# Substitutions in a minibinder against a Lactococcus dithiol-disulfide isomerase

Target, a Lactococcus dithiol-disulfide isomerase (possibly one domain of it): MTYEIQHYFTLFNDDFDFNQLETATYDWFLNPLITPTAVRNTRDAYHLTKDVTTYNAVFDRLERVTLDFLTVNFAGRKAGRAFLSALQTLMTGKTPLDYNNQVLRQILHQIDFDVADLIRNHQFARASLIRSQHNFHADKLTILPSSLIYDITRNDAVLINYLTQNQVTDYLHHQTAQEQLQVITQH

Starting binder: MSDLLRFSLKVKRISEDDFSLEITEEIKKMVKKYLSEELEEEDEEFISDEVLESYAEETLDEILNVIKEDAPNLGDGETIDVELKNGRIYIKEK

Nothing here is measured in a lab: all structures and outcomes are computed predictions.

## E62Y

Problem: Binder E62, in helix 3, forms a salt bridge with target R40 and lies against target P36 and Y55. Would E62Y be a gain or a loss for binding?

Solution: A large predicted loss, and the starting binder remains the working design. The variant has no reliable placement on the target, so its contacts cannot be read. Tyrosine removes the charge that complements R40, and its ring may be too bulky here.

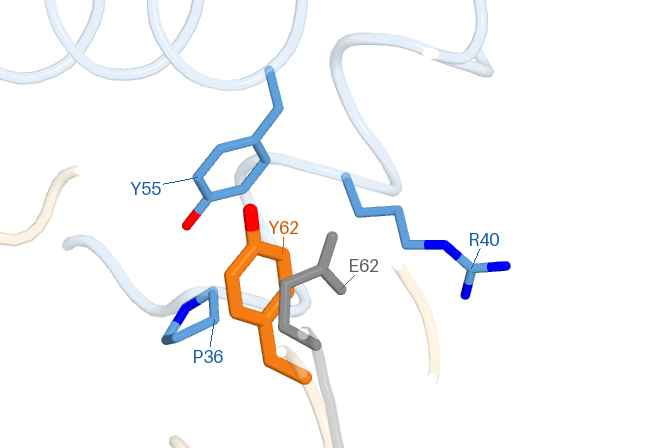
E62Y is shown with target P36, R40 and Y55, with the old side chain gray, the new one orange and target residues blue. Only one of the repeated predictions is pictured each time, with dashes for its possible hydrogen bonds; some don't hold up in repeat predictions, and the text doesn't count them.

## Y55I

Problem: Binder Y55, also in helix 3, hydrogen-bonds to target Q133 and rests against target H137. If the working design acquires Y55I, which way does binding move?

Solution: Probably nowhere; the prediction stays flat, and Y55 stays. Isoleucine only grazes Q133 and H137, which suggests that the tyrosine's hydrogen bond contributes little.

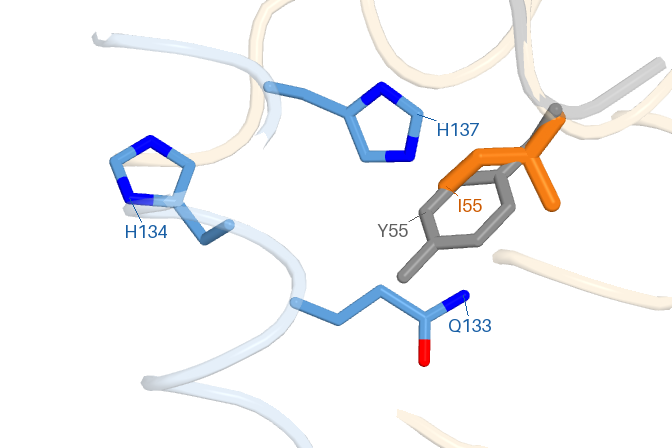
Y55I is shown with target Q133, H134 and H137.

## E45I/F46R/E69H

Problem: Binder E45 and F46, in helix 2, have no lasting contact with the target. Binder E69, in helix 3, pairs with target R43 and touches target K50. Does E45I/F46R/E69H leave affinity intact?

Solution: No, predicted affinity drops sharply, and all three substitutions are discarded. The variant finds no dependable binding position. Losing the acid opposite R43 is a plausible cause, as is adding positive charge near an arginine-rich surface, but the effects cannot be separated.

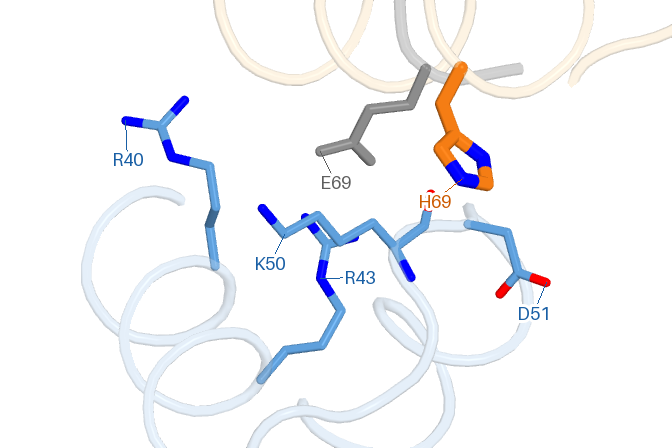
E69H is shown with target R40, R43, K50 and D51.

## D76V

Problem: Binder D76 sits in a loop and makes no steady contact with the target. Does D76V weaken the interaction?

Solution: No, the modelled interaction tightens, and this variant becomes the working design. Valine does not engage the target either. Elsewhere, binder V66 gains contact with target Y55, while binder E58 lets go of target T35, P36 and the T37 backbone. These changes do not clearly explain the gain, which may be indirect.

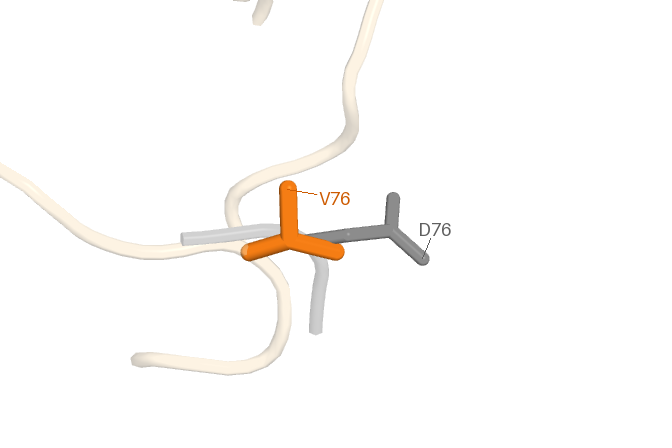
D76V is shown, with no target residue near enough to draw.

## E62W

Problem: In the working design, binder E62 lies against target P36 and T37 and still pairs with target R40. What is the expected outcome of E62W?

Solution: Probably much diminished binding, so E62 stays. Tryptophan keeps only the contact with P36, and the binder shifts: its E38 reaches target I130, while its V51 leaves target H137. Since tyrosine also fares badly, this position appears to suit a flexible acid better than a large, uncharged ring.

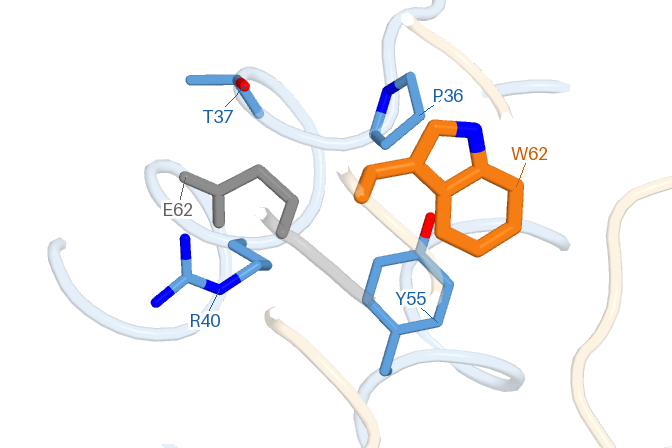
E62W is shown with target P36, T37, R40 and Y55.

## Y55W

Problem: Binder Y55 still hydrogen-bonds to target Q133 and leans on target H137. Would Y55W be a gain or a loss for binding?

Solution: A predicted gain, and Y55W joins the working design. Tryptophan lies across Q133, H134 and H137 on the target helix and hydrogen-bonds to H137. The binder resettles, with its F46 against target R131, its V51 against H134 and its S48 backbone bonded to H134. Further along helix 3, binder E58 loses its hydrogen bond to target T37, N65 eases off target R40, and V66 leaves target V52.

Isoleucine does as well as tyrosine here, so the benefit probably comes from something neither offers: the broad indole ring, which covers more of the target helix.

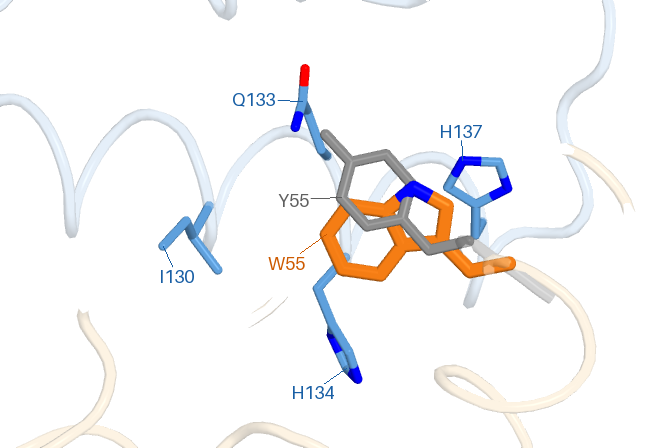
Y55W is shown with target I130, Q133, H134 and H137, with the old binder overlaid on the new pose.

## E69D

Problem: Binder E69 now forms salt bridges with target R40 and R43, close to the similarly charged target D44. Supposing the working design takes on E69D, where does binding go?

Solution: Most likely it stays level in the prediction, and E69 is retained. Aspartate reaches the same arginines and remains near D44, while binder D70 comes close to another acid, target D51. Charge seems to matter more than length at position 69.

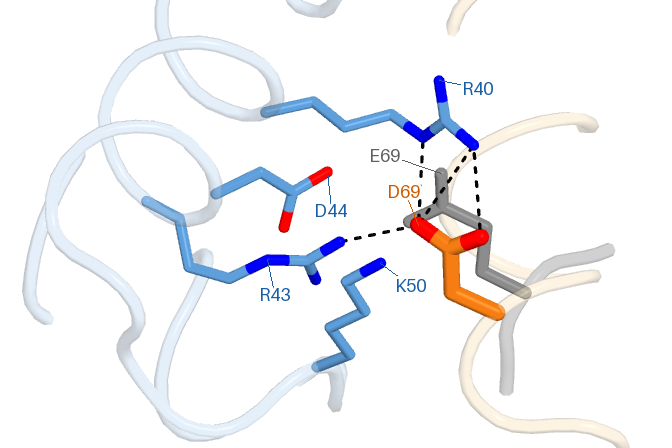
E69D is shown with target R40, R43, D44 and K50.

## K94L

Problem: K94, the binder's last residue, has no persistent contact with the target. Does K94L leave affinity intact?

Solution: Yes, predicted affinity is intact, and the working design is unchanged. Leucine also stays clear of the target, so the swap from charged to hydrophobic probably has nothing to act on.

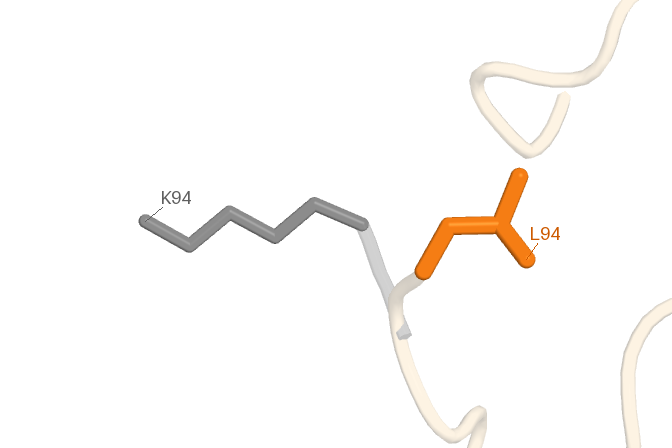
K94L is shown with the old binder overlaid on the new pose and no target residue in range.

## T59W/N65G/D70A

Problem: Along binder helix 3, T59 touches target P36, N65 brushes target R40, and D70 lies against target D51 and V52. Does T59W/N65G/D70A weaken the interaction?

Solution: No, the computed interaction tightens, and all three substitutions enter the working design. W59 rests on P36, the G65 backbone hydrogen-bonds to R40, and A70 only skims V52. Binder E69 no longer lies against R40.

Aromatic rings often stack well on proline, glycine may give R40 room to reach the backbone, and alanine removes an acid from beside D51. Any of these could help, but no variant isolates them.

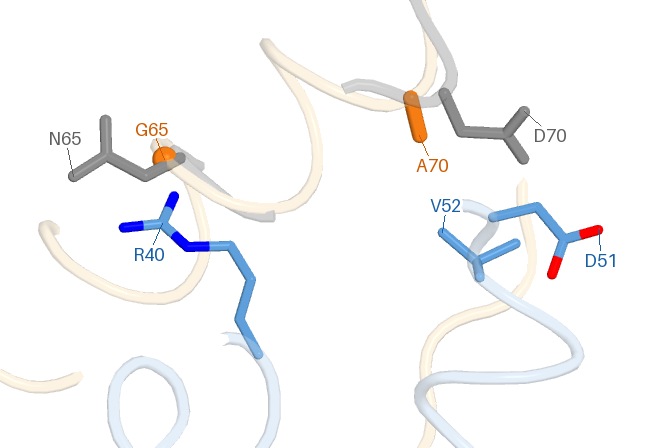
D70A and N65G are shown with target R40, D51 and V52.

## E44G

Problem: Binder E44, in helix 2, does not regularly touch the target. What is the expected outcome of E44G?

Solution: Probably unchanged binding, and E44 stays. Glycine makes no contact either, although binder I89 picks up target V52. Glycine tends to destabilize helices, but no cost shows at this interface.

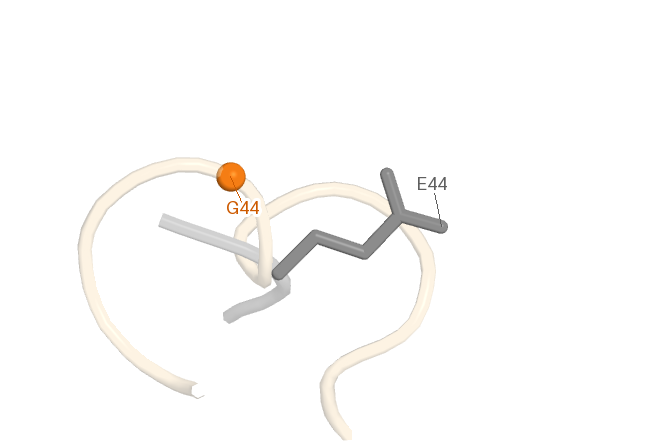
E44G is shown with the old binder overlaid on the new pose and no target residue nearby.

## E93K

Problem: Binder E93 lies in the terminal loop, without a steady partner on the target. Would E93K be a gain or a loss for binding?

Solution: A large predicted loss, so it is set aside. Lysine has no partner either. The backbone hydrogen bonds from binder S48 to target H134 and from binder G65 to target R40 disappear, while binder E69 pairs with R40 and binder A70 and I89 meet target V52. The charge reversal may act indirectly, but the contacts do not show how.

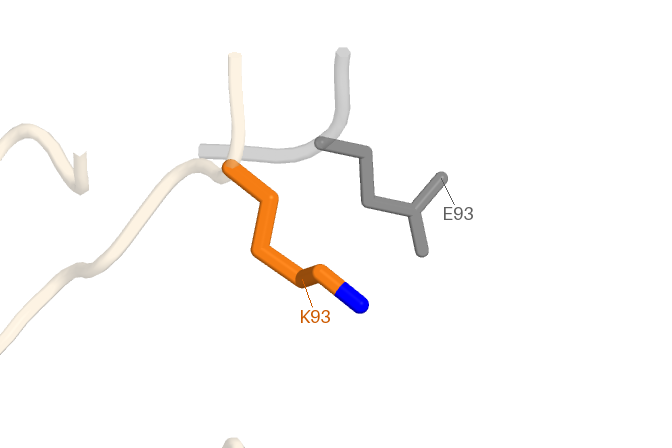
E93K is shown, with no target residue close enough to include.

## V66M

Problem: Binder V66, in helix 3, nestles against target R40 and Y55. If the working design acquires V66M, which way does binding move?

Solution: Steeply downward, according to the prediction, and V66 is kept. Methionine touches target V52 and Y55 but no longer R40. Farther away, binder I47, S48 and W55 all lose target H134. Binder Y34, F46 and E50 gain contacts with target I130, H134 and K140, respectively, evidently without compensating. The longer side chain may disturb the seating of the whole helix.

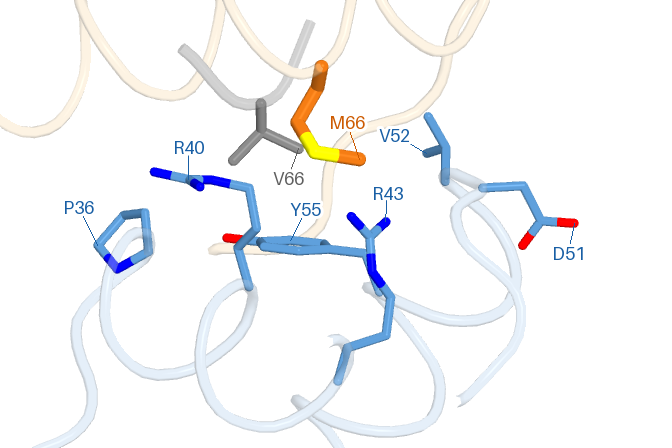
V66M is shown with target P36, R40, R43, D51, V52 and Y55.

## V51Y/W55L/E58L

Problem: In binder helix 3, V51 sits against target H134, H137 and A138. Binder W55 covers target I130, Q133, H134 and H137, and both it and binder E58 hydrogen-bond to H137. Does V51Y/W55L/E58L leave affinity intact?

Solution: No, predicted affinity drops, and none of these is adopted. Y51 merely grazes H137, L55 keeps only H134 and H137, and L58 loses touch with the target. Binder S48 loses its bond to H134, although the binder's L35 backbone now bonds to H134 and its S54 to H137.

Leucine cannot hydrogen-bond through its side chain, and tyrosine may not fit valine's space. The loss cannot be assigned to any single substitution.

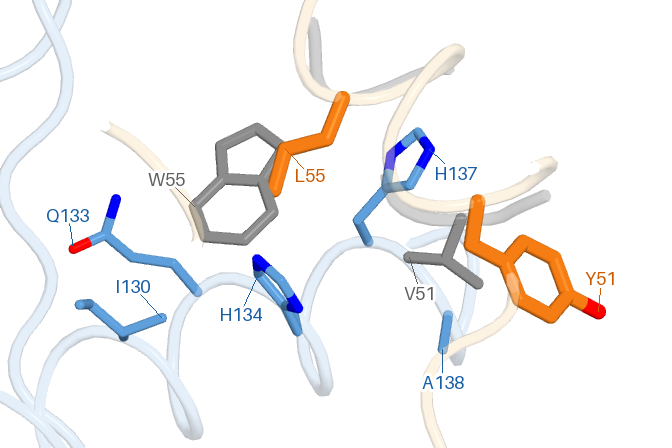
W55L and V51Y are shown with target I130, Q133, H134, H137 and A138.

## S48T

Problem: Binder S48, in the loop before helix 3, hydrogen-bonds through its backbone to target H134. Does S48T weaken the interaction?

Solution: Yes, the modelled interaction weakens greatly, so S48 stays. T48 has no steady contact, and the binder moves. Its V51 and W55 leave H134, and W55 loses its hydrogen bond to target H137. Binder L39 now meets target R131 and H134, and binder E62 pairs with target R40. Threonine branches next to the backbone, which may disfavor the loop shape that reaches H134.

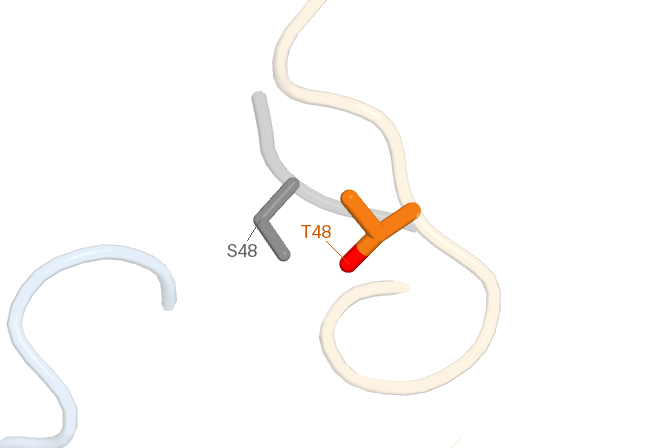
S48T is shown with the old binder overlaid on the new pose and no target residue within drawing range.

## E69D with T59W/N65G/D70A in place

Problem: In the present working design, binder E69 pairs with target R43 and sits near target D44. What is the expected outcome of E69D now?

Solution: Probably unchanged binding, and E69 again stays. Aspartate pairs with target R40 as well as R43 but is still near D44, and binder I89 and I91 settle against target V52. Either acid appears to serve.

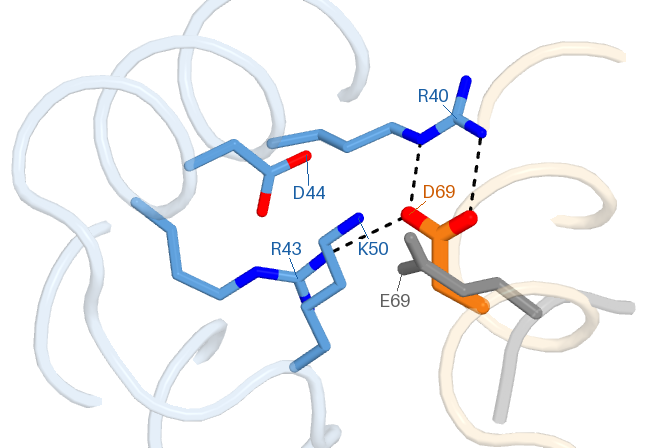
E69D is shown in this background with target R40, R43, D44 and K50.

## I91L

Problem: Binder I91, in strand 4, makes glancing contact with target V52. Would I91L be a gain or a loss for binding?

Solution: Neither, by the prediction, and I91 is retained. Leucine touches V52 just as lightly, so the branching of this peripheral side chain seems unimportant.

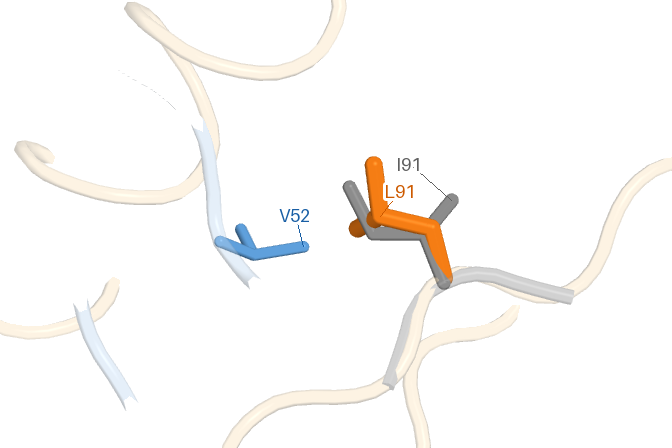
I91L is shown with target V52.

## S48E

Problem: Binder S48 still makes its backbone hydrogen bond to target H134. Should the working design acquire S48E, which way does binding move?

Solution: Probably nowhere; predicted binding is flat, and the working design stands. E48 preserves the backbone bond. Binder A70 and I89 gain target V52, while binder V66 leaves target R40. Glutamate is larger than threonine but unbranched next to the backbone, which suggests that shape matters here more than size.

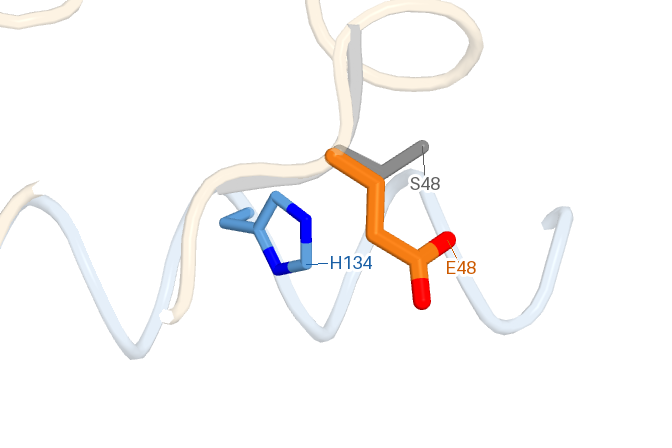
S48E is shown with target H134.

## The final design

The best design carries Y55W/T59W/N65G/D70A/D76V. It is predicted to bind far better than the starting binder, with a confidently modelled interface.

Final binder: MSDLLRFSLKVKRISEDDFSLEITEEIKKMVKKYLSEELEEEDEEFISDEVLESWAEEWLDEILGVIKEAAPNLGVGETIDVELKNGRIYIKEK

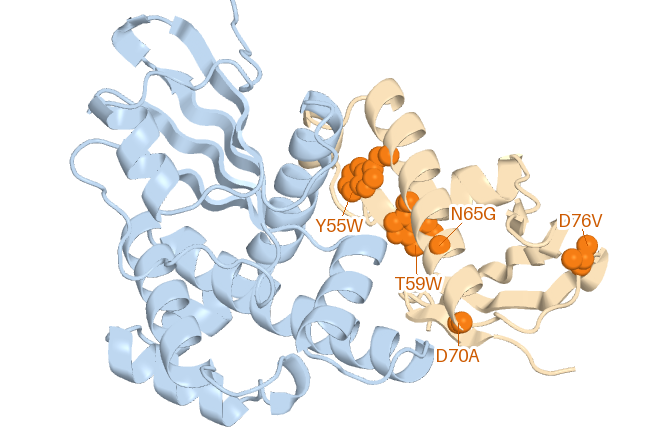
The final complex is shown with the target pale blue, the binder pale orange and the side chains that differ from the start as orange spheres.

## What this target wants from a binder

Along the target helix bearing H134 and H137, the predictions favor tryptophan at binder position 55, flanked by a compact V51 and a hydrogen-bonding E58. Position 48 should let its backbone reach H134, as serine and glutamate do and threonine does not. Binder E37, F46 and I47 extend this patch, meeting target R126, R131 and H134, respectively.

Around target P36, T37, R40 and R43, the predictions favor glutamate at binder position 62, which in the final model hydrogen-bonds to T37, along with valine at 66 and either acid at 69. Binder W59, G65 and A70 are supported only as a group. In strand 4, binder R88 pairs with target D60 and E63, and binder I89 meets target Y55 and N56, though neither position is varied.

The predictions disfavor large aromatic rings at binder position 62, methionine at 66 and threonine at 48. Positions off the interface also need care: D76V is predicted to help and E93K to hurt badly, although neither touches the target.